Side-chain changes in a nanobody designed against a YbaK/EbsC family protein

The target is a YbaK/EbsC family protein from Endozoicomonas, possibly a single domain of it: MIDLHGFISEYGADWIKVFHPPVTSCDEFNNLFPELPGSRAKNLFLCDRKARQFYLLVIEDHKHLDWKHISKLAGKRLQMASVDNLKEQLNLDRGALSIFALINDPERKVTLMVDEDVWSSEAVQCHTLNNTNTAVVPIDGIKHFLTLTAHEALIISLPA

The starting binder is a nanobody, numbered sequentially along its chain as the target is: QVQLQESGGGLVMTGGSLRLSCAVSGRTSSVKSVAWFRQAPGKEREFVSGMLNAFDYTYSADSVKDRFTISRDKTKNTVYLQMNSLKPEDTAVYYCAAGVENVLPVYMPDDEFDYWGQGTQVTVSS

The predicted pose of the binder on its target:
């Protein structure tokens, strides 16, 4: 299986790669690179009440999370997964989370939910498993990645 | 393997304009980024403006972004720097540089470029 570095090397030649100081928020990154192309998304790792089902939610960074709405879409009450859950399930720290974290979910235990506004964009700004590494990835590159990991994206509608 | 040749430098009055050219030859298909740097006497070389093949993305130093525009002619393998509203502070040797990856340089911009031209002098008089 190709790891993420190998995938980017083979398929990511037309991505923009940015190596930058650690960032702790979308606002911090946006201030560093205000004209960088691609949808600016935040990544939330969620779970049900008993931490048995996990979700990766990718939404535009300016949108507010409506917990009632997202729980209705999942069919159960959702909450933020713990730091321990994230490390156990995806082998990551919180600041490095992106769609690419699914490379660490070979059993497809994590359900991917993506804001339709992100999914319909030409490109997405994604951490590449480090909060000092970001790529501008064409949406077709995201789709190709998900085909290789065998994850399906549940496309959701979220009000601005 | 990649050769860069700058041209278009010269003497210009404050407020004037110049267009620099960077002709890229050799293994041009390996080039994914081109940038302009400059070095004034007694100063360190500094980034001016750059272009990535990916998304045709351009980026410029804050000091020049309203006055300088980078562009290219893919059929001629030539990258241009249009410099408008020139100031005496823009006086420097201007260098073209090329890299083989679509990397936006943040830390040490020089490190992301593998090939360098010889430079062309731009002098802006009062």
């Amino acid at each position: 299986m190709i790891d993420l570095h190998g995938f980017i090397s083979e398929y990511g030649a037309d991505w923009i790669k940015v190596f930058h100081p650690p960032v702790t928020s979308c606002d911090e990154f946006n201030n560093l690179f205000p004209e960088l192309p691609g949808s600016r998304a935040k990544n939330l790792f969620l779970c049900d009440r008993k931490a048995r089902q996990f979700y990766l939610l990718v939404i535009e960074d300016h949108k507010h999370l409506d917990w009632k709405h997202i729980s209705k879409l999942a069919g159960k009450r959702l909450q933020m997964a713990s730091v321990d859950n994230l490390k156990e399930q995806l082998n990551l720290d919180r600041g490095a989370l992106s769609i690419f974290a699914l490379i660490n979910d070979p059993e497809r235990k994590v359900t991917l939910m993506v804001d339709e506004d992100v999914w319909s964009s030409e490109a997405v700004q994604c951490h590449t498993l480090n909060n000092t590494n970001t790529a501008v990835v064409p949406i077709d590159g995201i789709k190709h990645f998900l085909t290789l990991t065998a994850h399906e994206a549940l496309i959701i509608s979220l009000p601005a | 393997q990649v050769q860069l040749q700058e041209s278009g430098g010269g003497l210009v009055m404050t407020g004037g304009s110049l267009r620099l050219s960077c002709a890229v030859s050799g293994r041009t298909s390996s080039v994914k980024s081109v940038a302009w740097f400059r070095q004034a006497p007694g100063k360190e070389r500094e980034f001016v403006s750059g272009m990535l093949n990916a998304f045709d993305y351009t980026y410029s130093a804050d000091s020049v972004k309203d006055r300088f525009t980078i562009s290219r002619d893919k059929t001629k393998n030539t990258v241009y720097l249009q410099m408008n509203s020139l100031k005496p502070e823009d006086t420097a040797v201007y260098y073209c540089a090329a890299g083989v990856e679509n990397v936006l340089p943040v830390y040490m911009p020089d490190d992301e470029f593998d090939y360098w031209g010889q430079g062309t002098q731009v002098t802006v008089s009062s």

All structures and binding outcomes here come from computation, and none from measurement.

When L104W is modeled in the binder's CDR3, the complex is strongly destabilized. Leu104 forms a backbone hydrogen bond with target Lys17 and packs against Val18 and Phe33. Tryptophan keeps these contacts and also reaches Ile16, Glu35, Leu36 and Pro37. Elsewhere, binder Lys32 gains a salt bridge to target Asp14, but in CDR2, Ala54, Phe55 and Tyr57 lose their contacts with target Asp14, Pro138 and Ile16, respectively. The bulky indole may win its extra surface by displacing CDR2. The starting design remains the parent, the sequence on which the next variant is built.

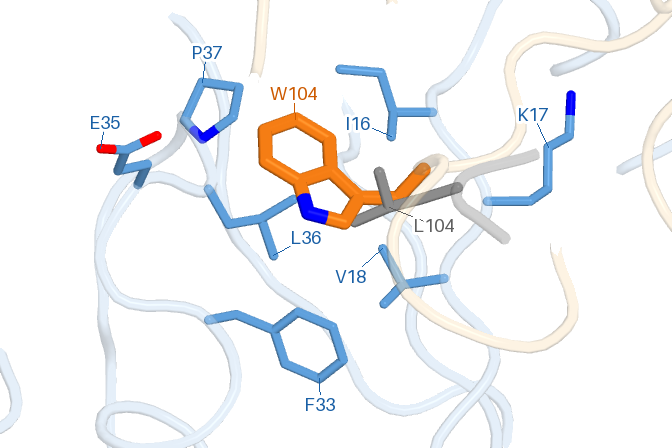
L104W near target Ile16, Lys17, Val18, Phe33 and Glu35 to Pro37, with the old side chain in gray, the new one in orange and target residues in blue. Only one of the repeated predictions is pictured each time, with dashes for its possible hydrogen bonds; only those that persist from model to model count as bonds in the text.

The change Y57F, in CDR2, has a favorable predicted effect on binding. Tyr57 lies against target Ile16, Leu36 and Pro37, and phenylalanine keeps these partners while adding Glu35. The tyrosine hydroxyl has no evident hydrogen-bond partner on the target, so removing it probably lets the ring settle against a mostly nonpolar patch. This variant becomes the parent.

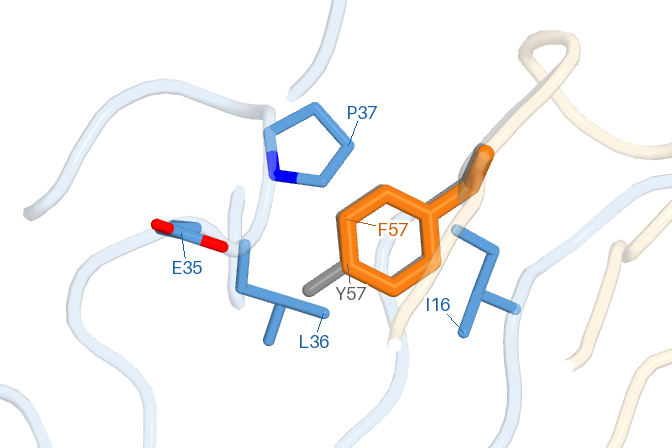
Y57F beside target Ile16, Glu35, Leu36 and Pro37.

Computed against that parent, L52I, F57L and N102Y together are strongly negative for binding. In the parent, Leu52 and Phe57 both touch target Ile16, while Asn102 in CDR3 hydrogen-bonds to the backbones of Ala13 and Lys17. The variant moves a branch point, removes an aromatic ring and replaces a small amide with a large phenol. It has no reliable bound structure, and the loss cannot be assigned to any one change. The parent is kept.

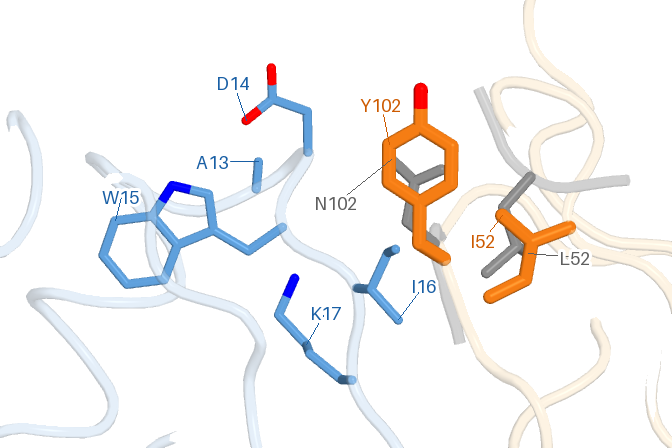
N102Y and L52I with target residues Ala13 to Lys17.

On this prediction, F57W would make binding much weaker. The model cannot place the variant on the target with confidence, so its contacts are unknown. Since both tyrosine and phenylalanine fit against target Ile16, Leu36 and Pro37, the double ring may simply be too large. Phe57 stays.

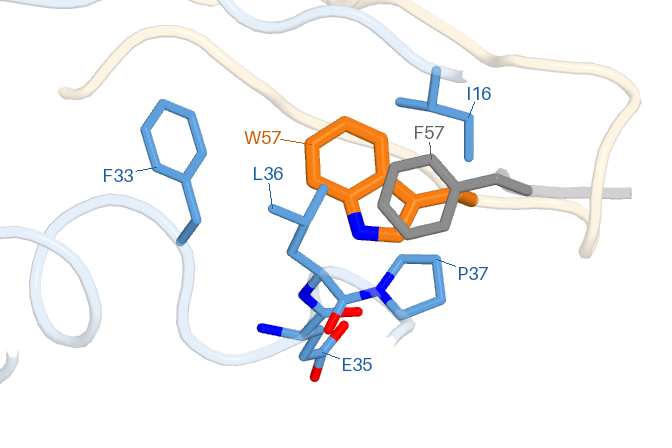
F57W near target Ile16, Phe33, Glu35, Leu36 and Pro37.

Under V103L, the predicted affinity falls sharply. Val103 in CDR3 rests on target Phe19, and with leucine no dependable binding mode emerges. The contacts do not explain why so conservative a change costs so much. The parent is unchanged.

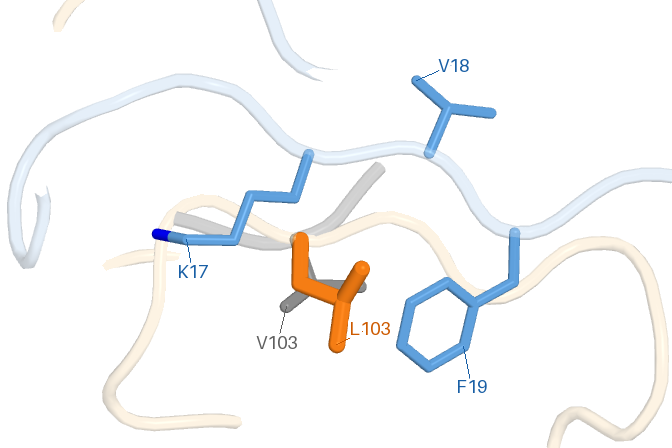
V103L alongside target Lys17, Val18 and Phe19.

Modeling F57Y with N102L greatly destabilizes the complex and leaves its geometry uncertain. Tyrosine restores the less favorable ring beside target Leu36 and Pro37, and leucine lacks the amide with which Asn102 can bond to the Ala13 backbone. The starting design docks with Tyr57, which casts suspicion on Leu102, although that change is not tested alone. Neither is adopted.

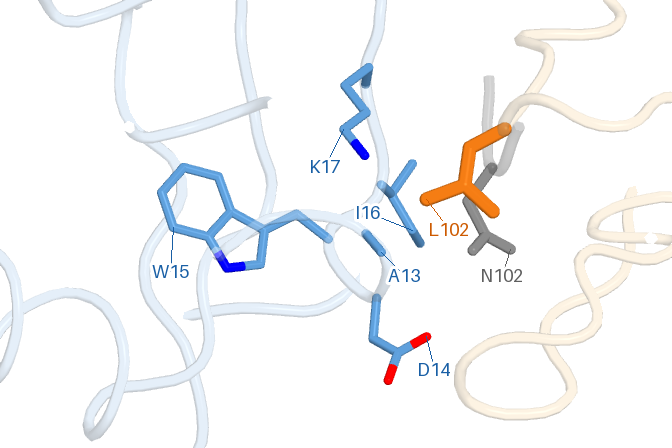
N102L, overlaid on the parent's pose, with target Ala13 to Lys17.

The combination of F57Y, N102K and L104Y is predicted to be highly unfavorable for binding. Besides returning the hydroxyl to position 57, it puts a long, charged side chain near target Lys17 and a larger, more polar one where Leu104 meets Val18 and Phe33. Repulsion and crowding are both plausible, but there is no trustworthy structure in which to check them. The parent stands.

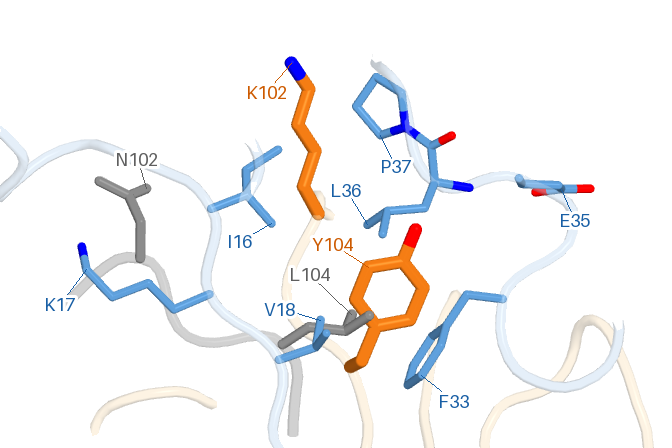
L104Y and N102K near target Ile16 to Val18, Phe33 and Glu35 to Pro37.

For V103L paired with P105F, the computed comparison with the parent is positive for binding. Pro105 has no persistent contact with the target, whereas Phe105 packs against Phe19, and Leu103 now lies against Lys17 instead of Phe19. Leu104 gains a backbone hydrogen bond with target Phe19, and Val106 picks up His20 and Leu32, while Tyr107 lets go of His20 and Pro21.

Because V103L alone fares badly on the same parent, the gain points to P105F. Phenylalanine offers an aromatic partner for Phe19, and removing proline's backbone constraint may help CDR3 pair with the target strand that runs from Ile16 to Phe19. Both changes are carried forward.

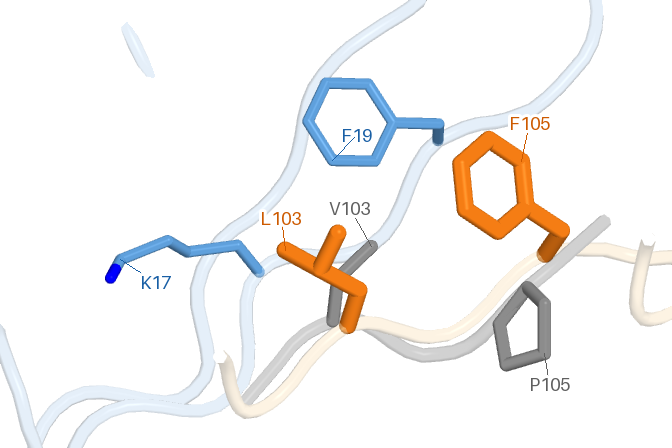
V103L and P105F with target Lys17 and Phe19.

L52M with F105P would, by prediction, weaken binding greatly. Methionine replaces the leucine touching target Ile16 with a more flexible chain, and proline removes the ring that meets Phe19. No well-defined complex results. The variant recreates the Leu103 and Pro105 pairing that has already fared poorly, so it says little about methionine. The parent is retained.

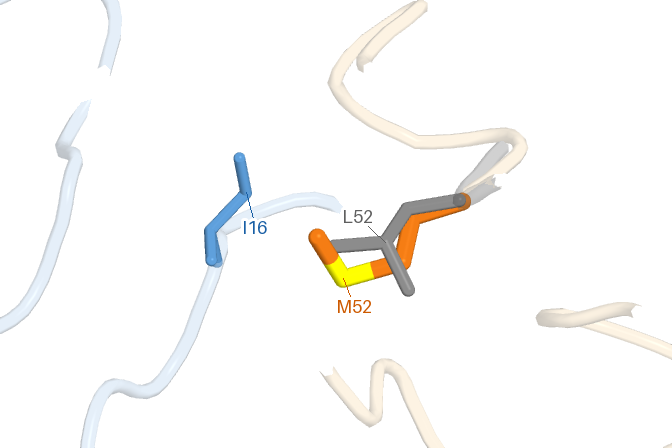
L52M, overlaid on the parent's pose, next to target Ile16.

With N102S, L104V and F105P, the expected affinity drops steeply, and the binder's placement is unresolved. Serine shortens the reach toward the target Ala13 backbone, and valine offers less surface to Val18 and Phe33. Proline again accompanies Leu103, however, so neither smaller side chain can be judged separately. All three changes are discarded.

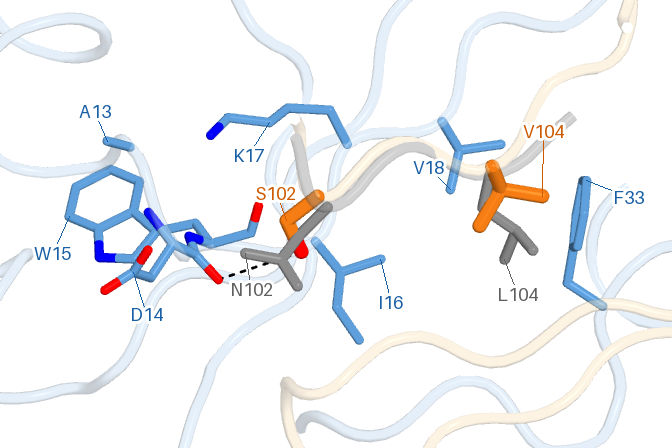
N102S and L104V with target Ala13 to Val18 and Phe33.

When V100I, L103N and V106L are modeled together in CDR3, the complex is stabilized. Position 100 has no lasting target contact as either valine or isoleucine. Asn103 packs on target Phe19, where Leu103 touched Lys17. Leu106 keeps valine's contacts with target Leu32 and Phe33 and exchanges His20 for Pro21. The longer leucine may fill this nonpolar patch better, but the credit belongs to the set as a whole. This variant becomes the parent.

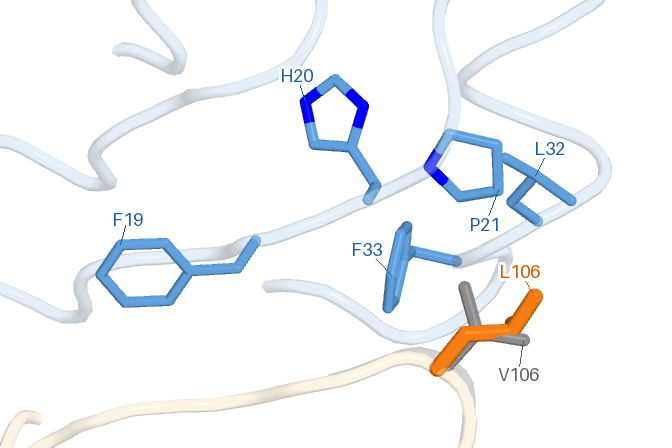
V106L among target Phe19, His20, Pro21, Leu32 and Phe33.

The single change F105P has a strongly unfavorable predicted effect on binding. Phe105 packs against target Phe19, which proline only grazes. Binder Leu104 gains contact with Ile16, and Leu106 gains a backbone hydrogen bond with Phe19, yet these do not compensate. This reversion isolates position 105 and supports the inference that its aromatic packing matters. Phe105 is kept.

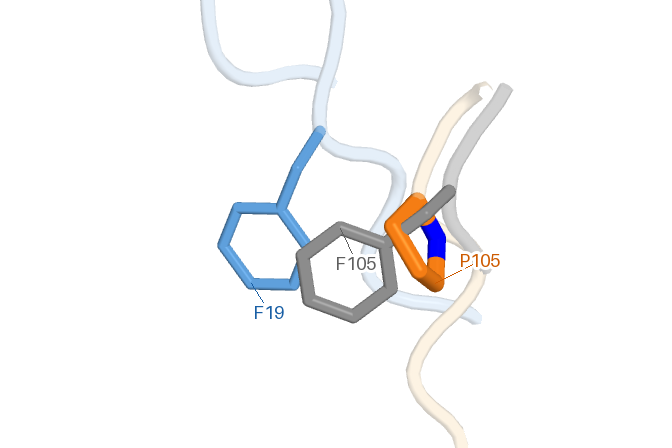
F105P beside target Phe19.

Computed against the parent, F57R with L104M is markedly negative for binding. Arginine brings a charge to the largely hydrophobic patch of target Ile16, Leu36 and Pro37, albeit near Glu35, and methionine replaces the branched side chain lying on Val18 and Phe33. The model finds no convincing arrangement for the complex, and either change could be responsible. The parent is unchanged.

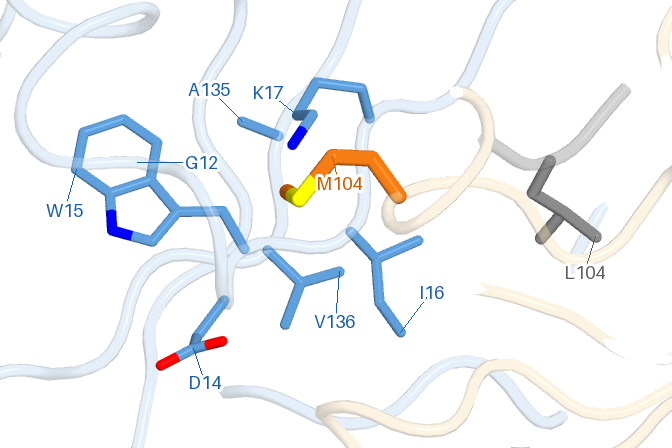
L104M, overlaid on the parent's pose, with target Gly12, Asp14 to Lys17, Ala135 and Val136.

According to the prediction, L52W, A54Q and L106F would make binding far weaker. Trp52 touches target Ile16, as leucine does. Ala54 also touches Ile16 in the parent, and Gln54 extends to Trp15 and Val136, hydrogen-bonding to the backbones of Ile16 and Val136. Phe106 keeps target Leu32 and Phe33 but loses Pro21.

The surrounding contacts shift as well. Binder Phe55 leaves Ile16 and Pro138 and gains Glu122, Tyr59 reaches Phe33, and the hydrogen bond to the Ala13 backbone passes from Asn102 to binder Lys32. As with L104W, larger side chains appear to make new contacts at the expense of established ones. The variant is set aside.

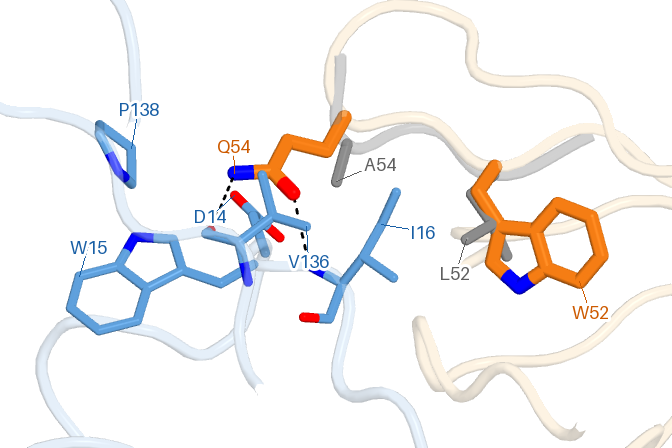
A54Q and L52W near target Asp14, Trp15, Ile16, Val136 and Pro138.

Under F105G and L106F, the predicted affinity declines sharply, and no credible docked structure is obtained. Glycine removes the side chain that packs on target Phe19 and probably loosens the loop, while phenylalanine adds bulk where Leu106 meets Pro21, Leu32 and Phe33. The loss agrees with the F105P result, although Phe106 may contribute. The parent is kept.

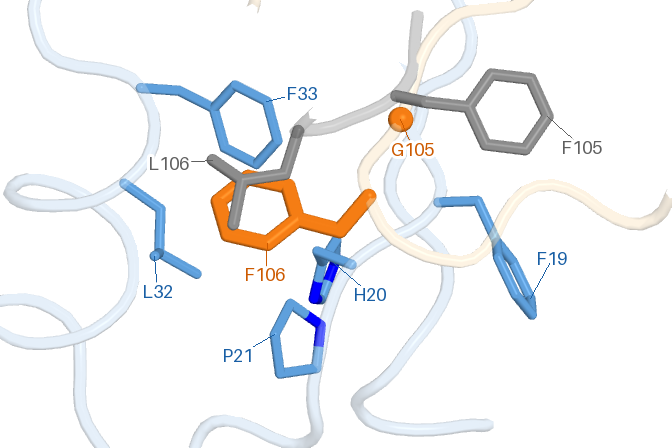
L106F and F105G with target Phe19 to Pro21, Leu32 and Phe33.

The best design overall carries Y57F, V100I, V103N, P105F and V106L. It is predicted to bind far better than the starting nanobody, and its interface is modeled with confidence.

Its sequence is: QVQLQESGGGLVMTGGSLRLSCAVSGRTSSVKSVAWFRQAPGKEREFVSGMLNAFDFTYSADSVKDRFTISRDKTKNTVYLQMNSLKPEDTAVYYCAAGIENNLFLYMPDDEFDYWGQGTQVTVSS

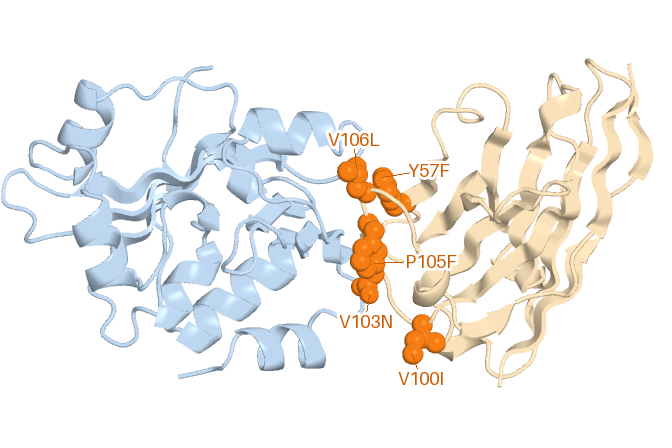
The whole final complex, with the target in pale blue, the binder in pale orange and the side chains that differ from the start as orange spheres.

For this target, the predictions favor a binder that pairs its backbone with the Ile16 to Phe19 strand and covers the neighboring nonpolar surface. In CDR3, Asn102 hydrogen-bonds to target Ala13 and Lys17, and Leu104 to Lys17 and Phe19 while packing on Val18 and Phe33. The models favor a small amide and a medium aliphatic side chain at these two positions, although most alternatives are tested only in combination. An aromatic ring at 105 against target Phe19 is the best-supported preference. Leucine at 106 suits Pro21, Leu32 and Phe33, while position 103 accepts different side chains depending on its neighbors.

In CDR2, the predictions favor phenylalanine at 57, over tyrosine or tryptophan, against target Ile16 and the Glu35 to Pro37 loop. Leu52 and Ala54 also rest on Ile16, and Phe55, never varied, spans Ile16, Pro37, Ala123, Val136 and Pro138. The models argue against tryptophan at 57 or 104, proline at 105, and added bulk that makes new contacts while pulling Phe55 away from its partners.